Substitutions in a nanobody against a biotin carboxyl carrier protein

The target is the biotin carboxyl carrier protein subunit of acetyl-CoA carboxylase from Klebsiella pneumoniae.

Target sequence: MSEVKSKVPGVVDEVKAAVGDKIEKGQPIVILEAMKMKMPVASPEAGVLKSLEVNAGDRVNPGMVLFEIAAE

Starting nanobody, numbered sequentially: QVQLQESGGGLVQAGGSLRLSCAASGSTDSIYEYGWYRQAPGKLRELVAAITSSGYTFYADSVKGRFTISRDNAKNTVYLQMNSLKAEDTAVYYCNADAYSGGEFYDYWGQGTQVTVSS

Predicted starting complex, target first:
């Protein structure tokens, strides 16, 4: 189980997967907009998207959990 | 323990091309995303392009259509093909790798390579 957290303050621009989806290592799950820059947040491991803690438009701060991956 | 070494920087005329390389060594299997960042004097470091282990690519709006990120998995090397270069592309370019191993996240950086675009 990995908890993927934001490294930066920003706004969620896009959510690219749904809870229950099978996820590949390196699959982008969330796109953040921080300081007018769009940044992908990819899954660190293959597995299943266990939880999704944010929606498009949500404001995030460093350390906030964005999503969790249940490892295969 | 990942080491990143950039190469391919230099001086080029506006409109020209360069290809940057980033060779990764060490625990490269733990890497799930590579990125190219750049930093011009007096500016913040910015993401230019990223490529993930699943092959997804991402580009800053300022370089879309001009720059292409790619990788050669057999060589553990990531490339940035930079075409139609402009003076505003002048910066130090840094290779970055995000890794996950043993339940922990790691962030690795190269030393940087200078790109100078003369107009």
């Amino acid at each position: 189980m990995s908890e993927v957290k934001s490294k930066v303050p920003g706004v969620v621009d896009e959510v690219k997967a749904a809870v229950g989806d099978k996820i590949e290592k390196g699959q982008p799950i969330v796109i953040l907009e921080a300081m007018k820059m769009k940044m992908p947040v990819a899954s660190p491991e293959a597995g299943v998207l266990k939880s999704l803690e944010v929606n498009a438009g949500d404001r995030v701060n460093p350390g906030m959990v964005l999503f969790e991956i249940a490892a295969e | 323990q990942v080491q990143l070494q950039e190469s391919g920087g230099g001086l080029v005329q506006a409109g020209g091309s360069l290809r940057l390389s980033c060779a990764a060594s060490g625990s490269t299997d733990s890497i799930y995303e590579y990125g190219w960042y750049r930093q011009a004097p007096g500016k913040l470091r910015e993401l230019v392009a990223a490529i993930t282990s699943s092959g997804y690519t991402f580009y800053a709006d300022s370089v879309k259509g001009r720059f292409t990120i790619s990788r050669d998995n057999a060589k553990n090397t990531v490339y940035l093909q930079m075409n139609s270069l402009k003076a505003e592309d002048t910066a130090v370019y840094y290779c970055n790798a995000d890794a996950y191993s043993g339940g922990e996240f790691y962030d690795y950086w190269g030393q940087g390579t200078q790109v100078t675009v003369s107009s």

Every structure and binding effect described here is predicted by computation rather than measured.

The first variant carries p.Ser54Ala in CDR2, where the serine lies against target Gly26 and hydrogen-bonds to its backbone. Predicted binding is improved, and this design becomes the parent, the basis for subsequent comparison. Alanine keeps the packing without the bond, suggesting that a small, close-fitting side chain matters more here than a hydroxyl.

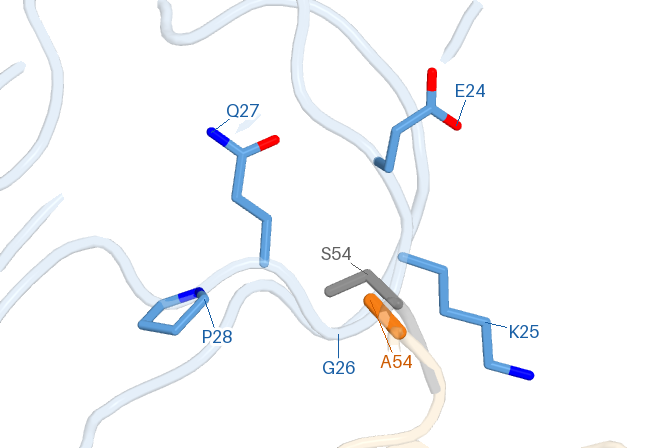
The p.Ser54Ala site beside target Glu24 to Pro28, with the old side chain gray, the new one orange and target residues blue. In every panel, a dashed line is a polar contact in that particular model; the description keeps to bonds found in a majority of the models.

Also in CDR2, p.Phe58Ser removes a ring that rests on target Pro28, Ile31 and Pro40. The substitution is predicted to be neutral and is not kept. Serine retains only Pro40, but new contacts elsewhere, including binder Thr52 against target Ala42, may compensate.

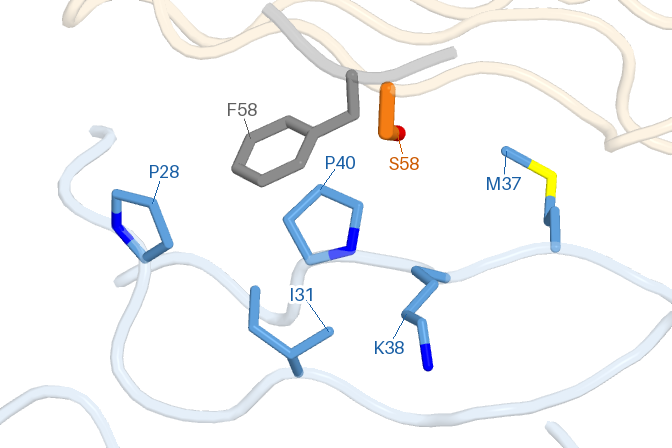
Position 58 in p.Phe58Ser, with target Pro28, Ile31 and Pro40.

Next, p.Ser53Pro replaces a CDR2 serine that hydrogen-bonds to the backbone of target Lys25. The variant is far inferior by the score and yields no reliable model of the complex. Proline cannot donate a hydrogen bond and restricts the backbone, either of which could upset this loop.

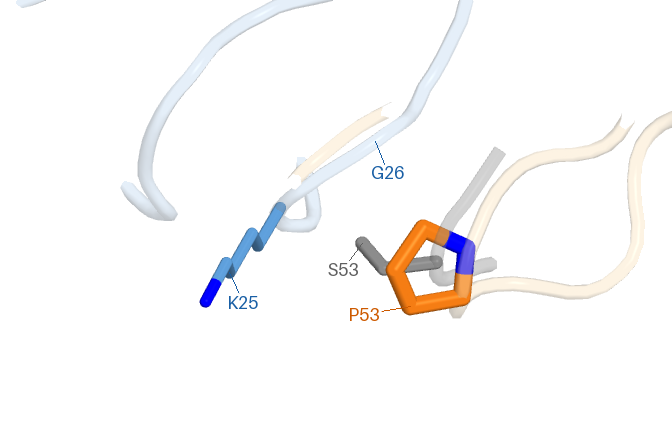
The p.Ser53Pro site near target Lys25 and Gly26.

Two CDR1 substitutions follow, p.Ile31Gln and p.Tyr32Ala. The isoleucine only grazes target Lys25, while the tyrosine spans Lys25, Ala42, Ser43 and Pro44. Predicted binding is sharply reduced, and the placement of the nanobody becomes uncertain. Losing the broad ring is a plausible cause, but the two effects cannot be separated.

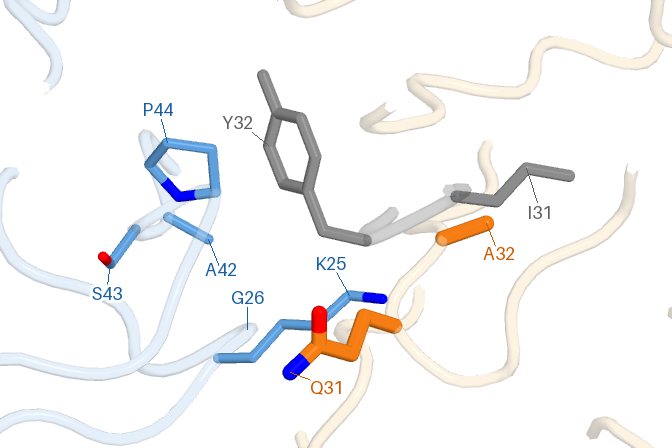
The p.Ile31Gln and p.Tyr32Ala variant laid onto the parent's pose, near target Lys25 and Ala42 to Pro44.

Another variant pairs p.Phe58Ser with p.Asp107Glu, again removing the ring from target Pro28, Ile31 and Pro40 while lengthening a CDR3 acid salt-bridged to target Lys7. It is predicted to bind better and becomes the parent. Glu107 keeps the bridge, Ser58 touches Pro40, and binder Tyr56 picks up target Ile31 and Pro40, although a few contacts elsewhere lapse. Since the serine alone was neutral, glutamate's longer reach may help, either by itself or together with the change at 58.

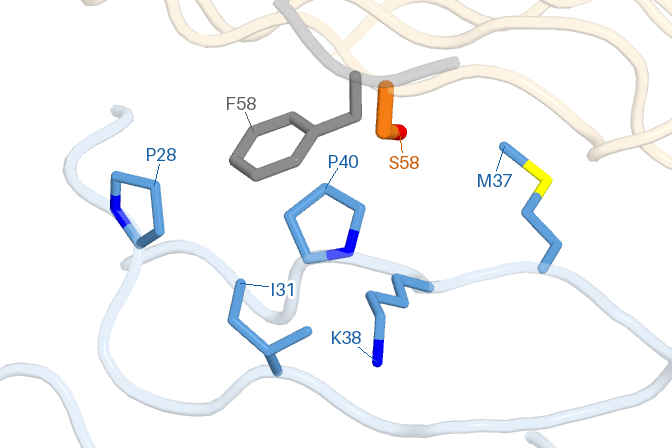
The p.Phe58Ser site in the double variant, with target Pro28, Ile31 and Pro40.

Now p.Ile31Ser is combined with p.Tyr100Leu. Binder Ile31 makes a backbone hydrogen bond with target Lys25; Tyr100, in CDR3, bonds to the backbone of target Met1 and lies against Ser2, Pro44 and Glu45. The pair is predicted to destabilize the complex severely, leaving no dependable binding pose. The isoleucine may support CDR1, and leucine lacks a polar ring, so either change could be responsible.

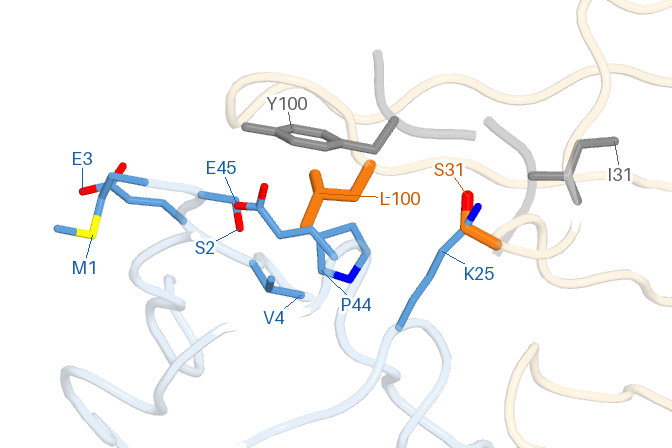
The p.Ile31Ser and p.Tyr100Leu variant overlaid on the parent's pose, with target Met1, Ser2, Lys25, Pro44 and Glu45.

The next pair, p.Tyr32Phe and p.Ala54Gln, alters binder residues that touch target Lys25 and Pro44, and Gly26, respectively. It is predicted to bind far worse. Phe32 keeps both contacts, while Gln54 hydrogen-bonds to target Glu24 and the Lys25 backbone and packs along Glu24, Gly26 and Gln27. These added contacts do not explain the loss, though fitting a long polar side chain here might carry a cost.

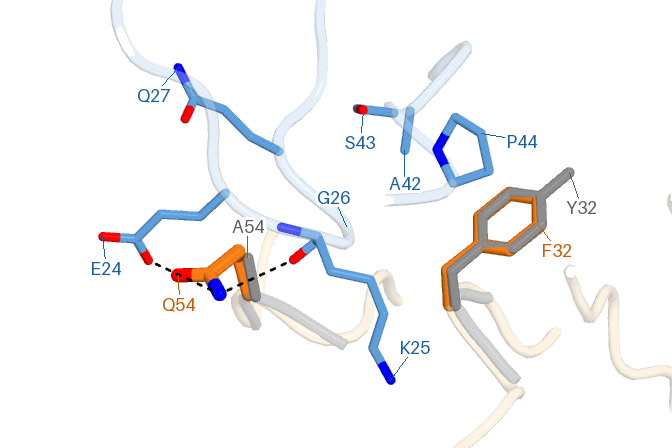
Substitutions p.Tyr32Phe and p.Ala54Gln, with target Glu24 to Gln27 and Pro44.

With p.Asp29Gln and p.Asp98Gln, two acids become amides. Asp29 in CDR1 has a backbone hydrogen bond with target Lys25, and Asp98 in CDR3 forms a salt bridge with target Lys7. Predicted binding is reduced, so neither is kept. The backbone bond survives, but the bridge becomes an ordinary hydrogen bond. Weaker attraction to Lys7 is a likely reason, although position 29 may contribute.

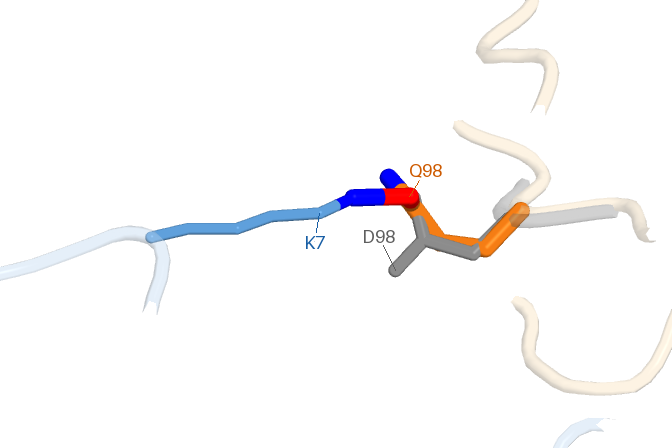
The p.Asp98Gln site and target Lys7.

In CDR2, p.Ala50Leu enlarges a residue with no consistent target contact. This is predicted to stabilize the complex, and the variant becomes the parent. Leucine reaches target Met37 and Pro40, apparently filling a hydrophobic space that alanine left open. Binder Leu47 also gains target Met35, and Ala54 gains Glu24.

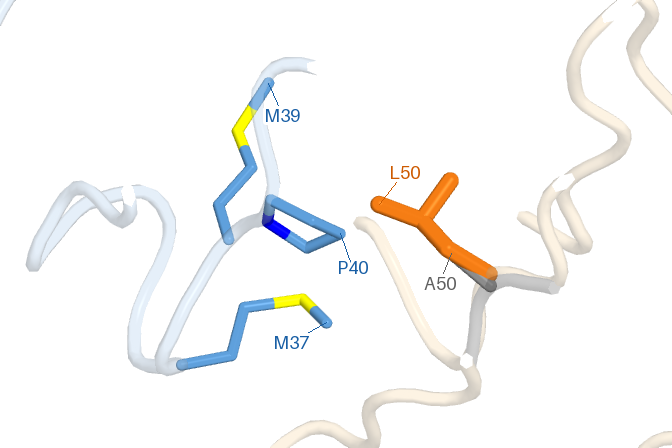
The p.Ala50Leu site among target Met37, Met39 and Pro40.

At the same position, p.Leu50Asp puts an acid where leucine meets target Met37 and Pro40. It is predicted to be strongly deleterious. Aspartate scarcely reaches Pro40, and binder Leu47, Ser58 and Asp61 lose their links to target Met35, Lys38 and Lys36, respectively. This nonpolar patch probably offers a charge nothing in return for shedding its water.

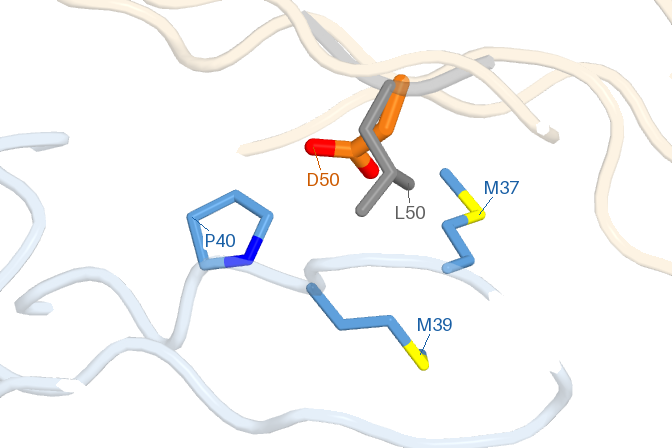
Position 50 in p.Leu50Asp, with target Met37, Met39 and Pro40.

In CDR3, p.Phe105Thr exchanges a ring lying on target Pro44 for a short polar side chain. The variant is inferior by the score. Threonine makes no lasting contact, and binder Tyr100 trades packing on target Ser2 for a hydrogen bond to it. The lost cover over Pro44 probably accounts for the decline.

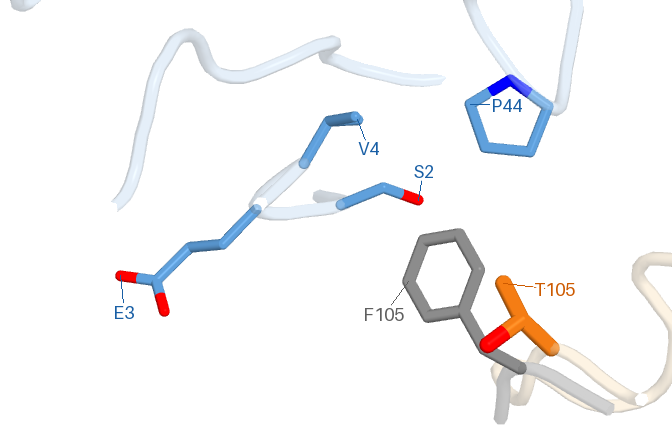
The p.Phe105Thr site, with target Ser2 to Val4 and Pro44.

Returning to the leucine that touches target Met37 and Pro40, p.Leu50Lys introduces a positive charge. Predicted binding is greatly reduced. Lysine packs against target Met39 and Pro40 but loses Met37. With both charges disfavored, the site appears to need hydrophobic character as well as reach.

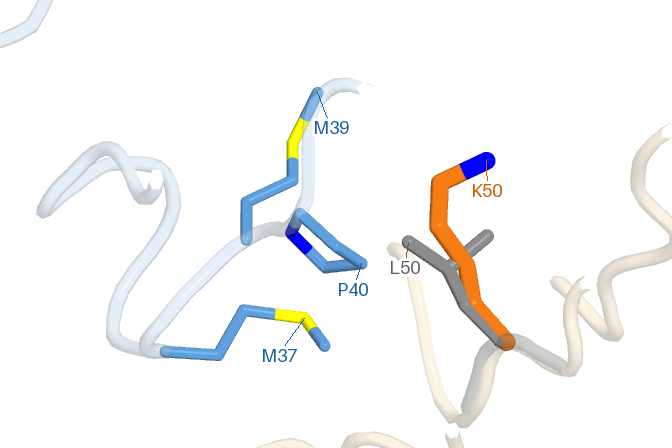
Position 50 in p.Leu50Lys, beside target Met37, Met39 and Pro40.

The substitution p.Thr52His changes a CDR2 residue that hydrogen-bonds to the backbone of target Gly26 and nestles against Gly26 and Ala42. The variant is predicted to bind much worse, with no trustworthy arrangement of the two chains. Histidine is probably too bulky for so close an approach.

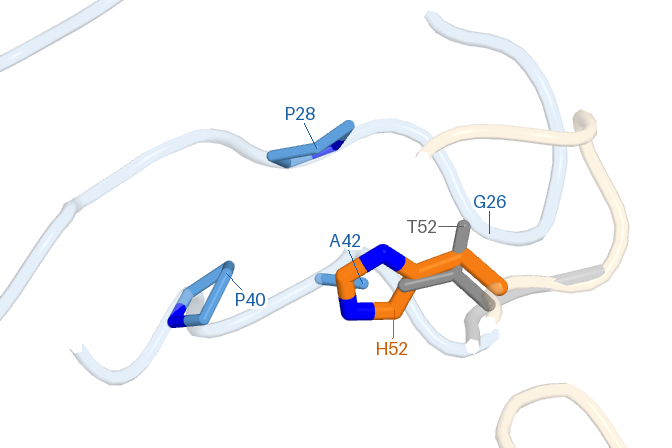
The p.Thr52His site, with target Gly26, Pro28, Pro40 and Ala42.

In CDR1, p.Ser30Asp adds a charge at a residue that just brushes target Lys25. Predicted binding is unchanged, and the parent stays. Aspartate is equally peripheral and forms no salt bridge, so being near a lysine seems insufficient.

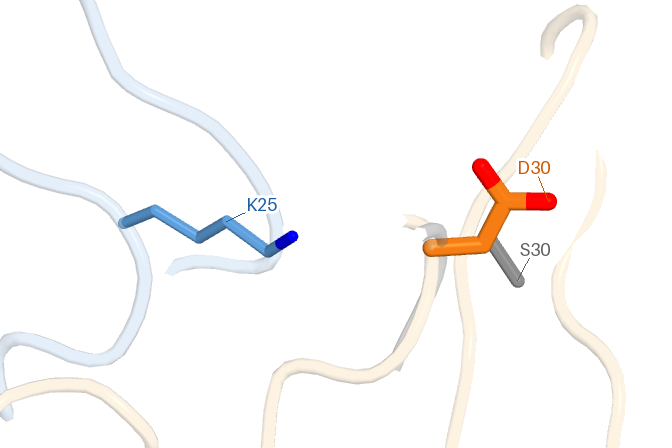
The p.Ser30Asp site near target Lys25.

Taken alone, p.Tyr32Phe removes the hydroxyl from the ring touching target Lys25 and Pro44. It is predicted to be neutral and is not adopted. Both contacts persist, suggesting that the ring does the work. This points to p.Ala54Gln as the likely cause of the earlier pair's large loss, although the parent has since changed.

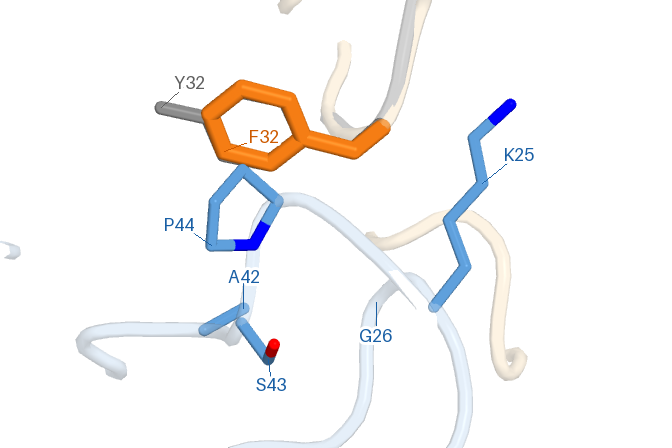
Position 32 in p.Tyr32Phe, with target Lys25 and Pro44.

A further variant joins p.Ser30Asp, at the fringe of target Lys25, with p.Tyr100His, whose tyrosine covers target Ser2, Pro44 and Glu45. The two designs are about equal by the score, so the parent is retained. Asp30 remains marginal, while histidine keeps Pro44 and hydrogen-bonds to Ser2. That bond may offset the lost packing on Glu45 and between binder Leu47 and target Met35.

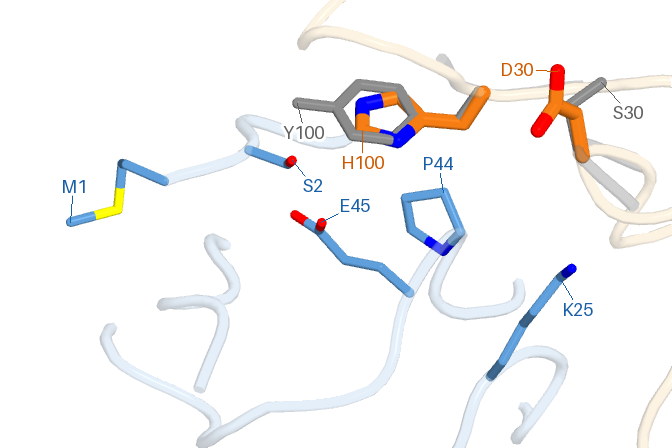
Substitutions p.Ser30Asp and p.Tyr100His, with target Ser2, Lys25, Pro44 and Glu45.

The best design overall carries p.Ala50Leu, p.Ser54Ala, p.Phe58Ser and p.Asp107Glu. It is predicted to bind far better than the starting nanobody, and its interface is modelled with confidence.

Final nanobody: QVQLQESGGGLVQAGGSLRLSCAASGSTDSIYEYGWYRQAPGKLRELVALITSAGYTSYADSVKGRFTISRDNAKNTVYLQMNSLKAEDTAVYYCNADAYSGGEFYEYWGQGTQVTVSS

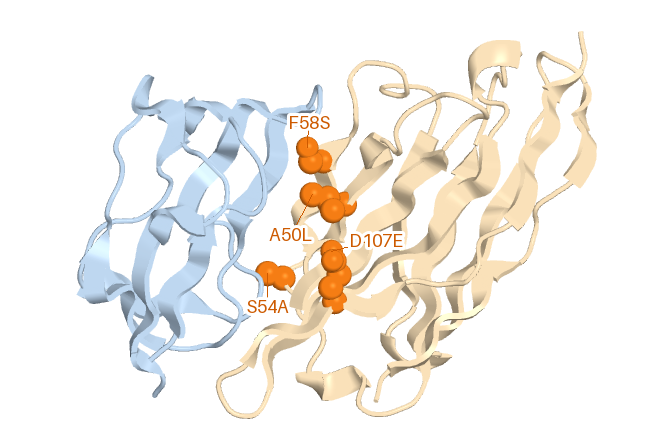
The whole final complex, with the target pale blue, the binder pale orange and side chains that differ from the start as orange spheres.

For this target, the predictions favor hydrophobic side chains at binder positions 47 and 50 over target Met35, Met37 and Pro40. They favor compact residues along the target's Lys25 and Gly26 backbone: Thr52 and Ser53 to make hydrogen bonds, and Ala54 to pack. Rings at binder positions 32, 100 and 105 cover target Pro44, with phenylalanine tolerated at 32 and histidine at 100. Acids at 98 and 107 pair with target Lys7, while position 58 needs no ring.

The predictions argue against charge at binder position 50, bulk at 52 and probably 54, proline at 53 and a short polar residue at 105. On the less certain evidence of paired substitutions, they also favor keeping the binder's Ile31, its rings at 32 and 100, and its charge at 98.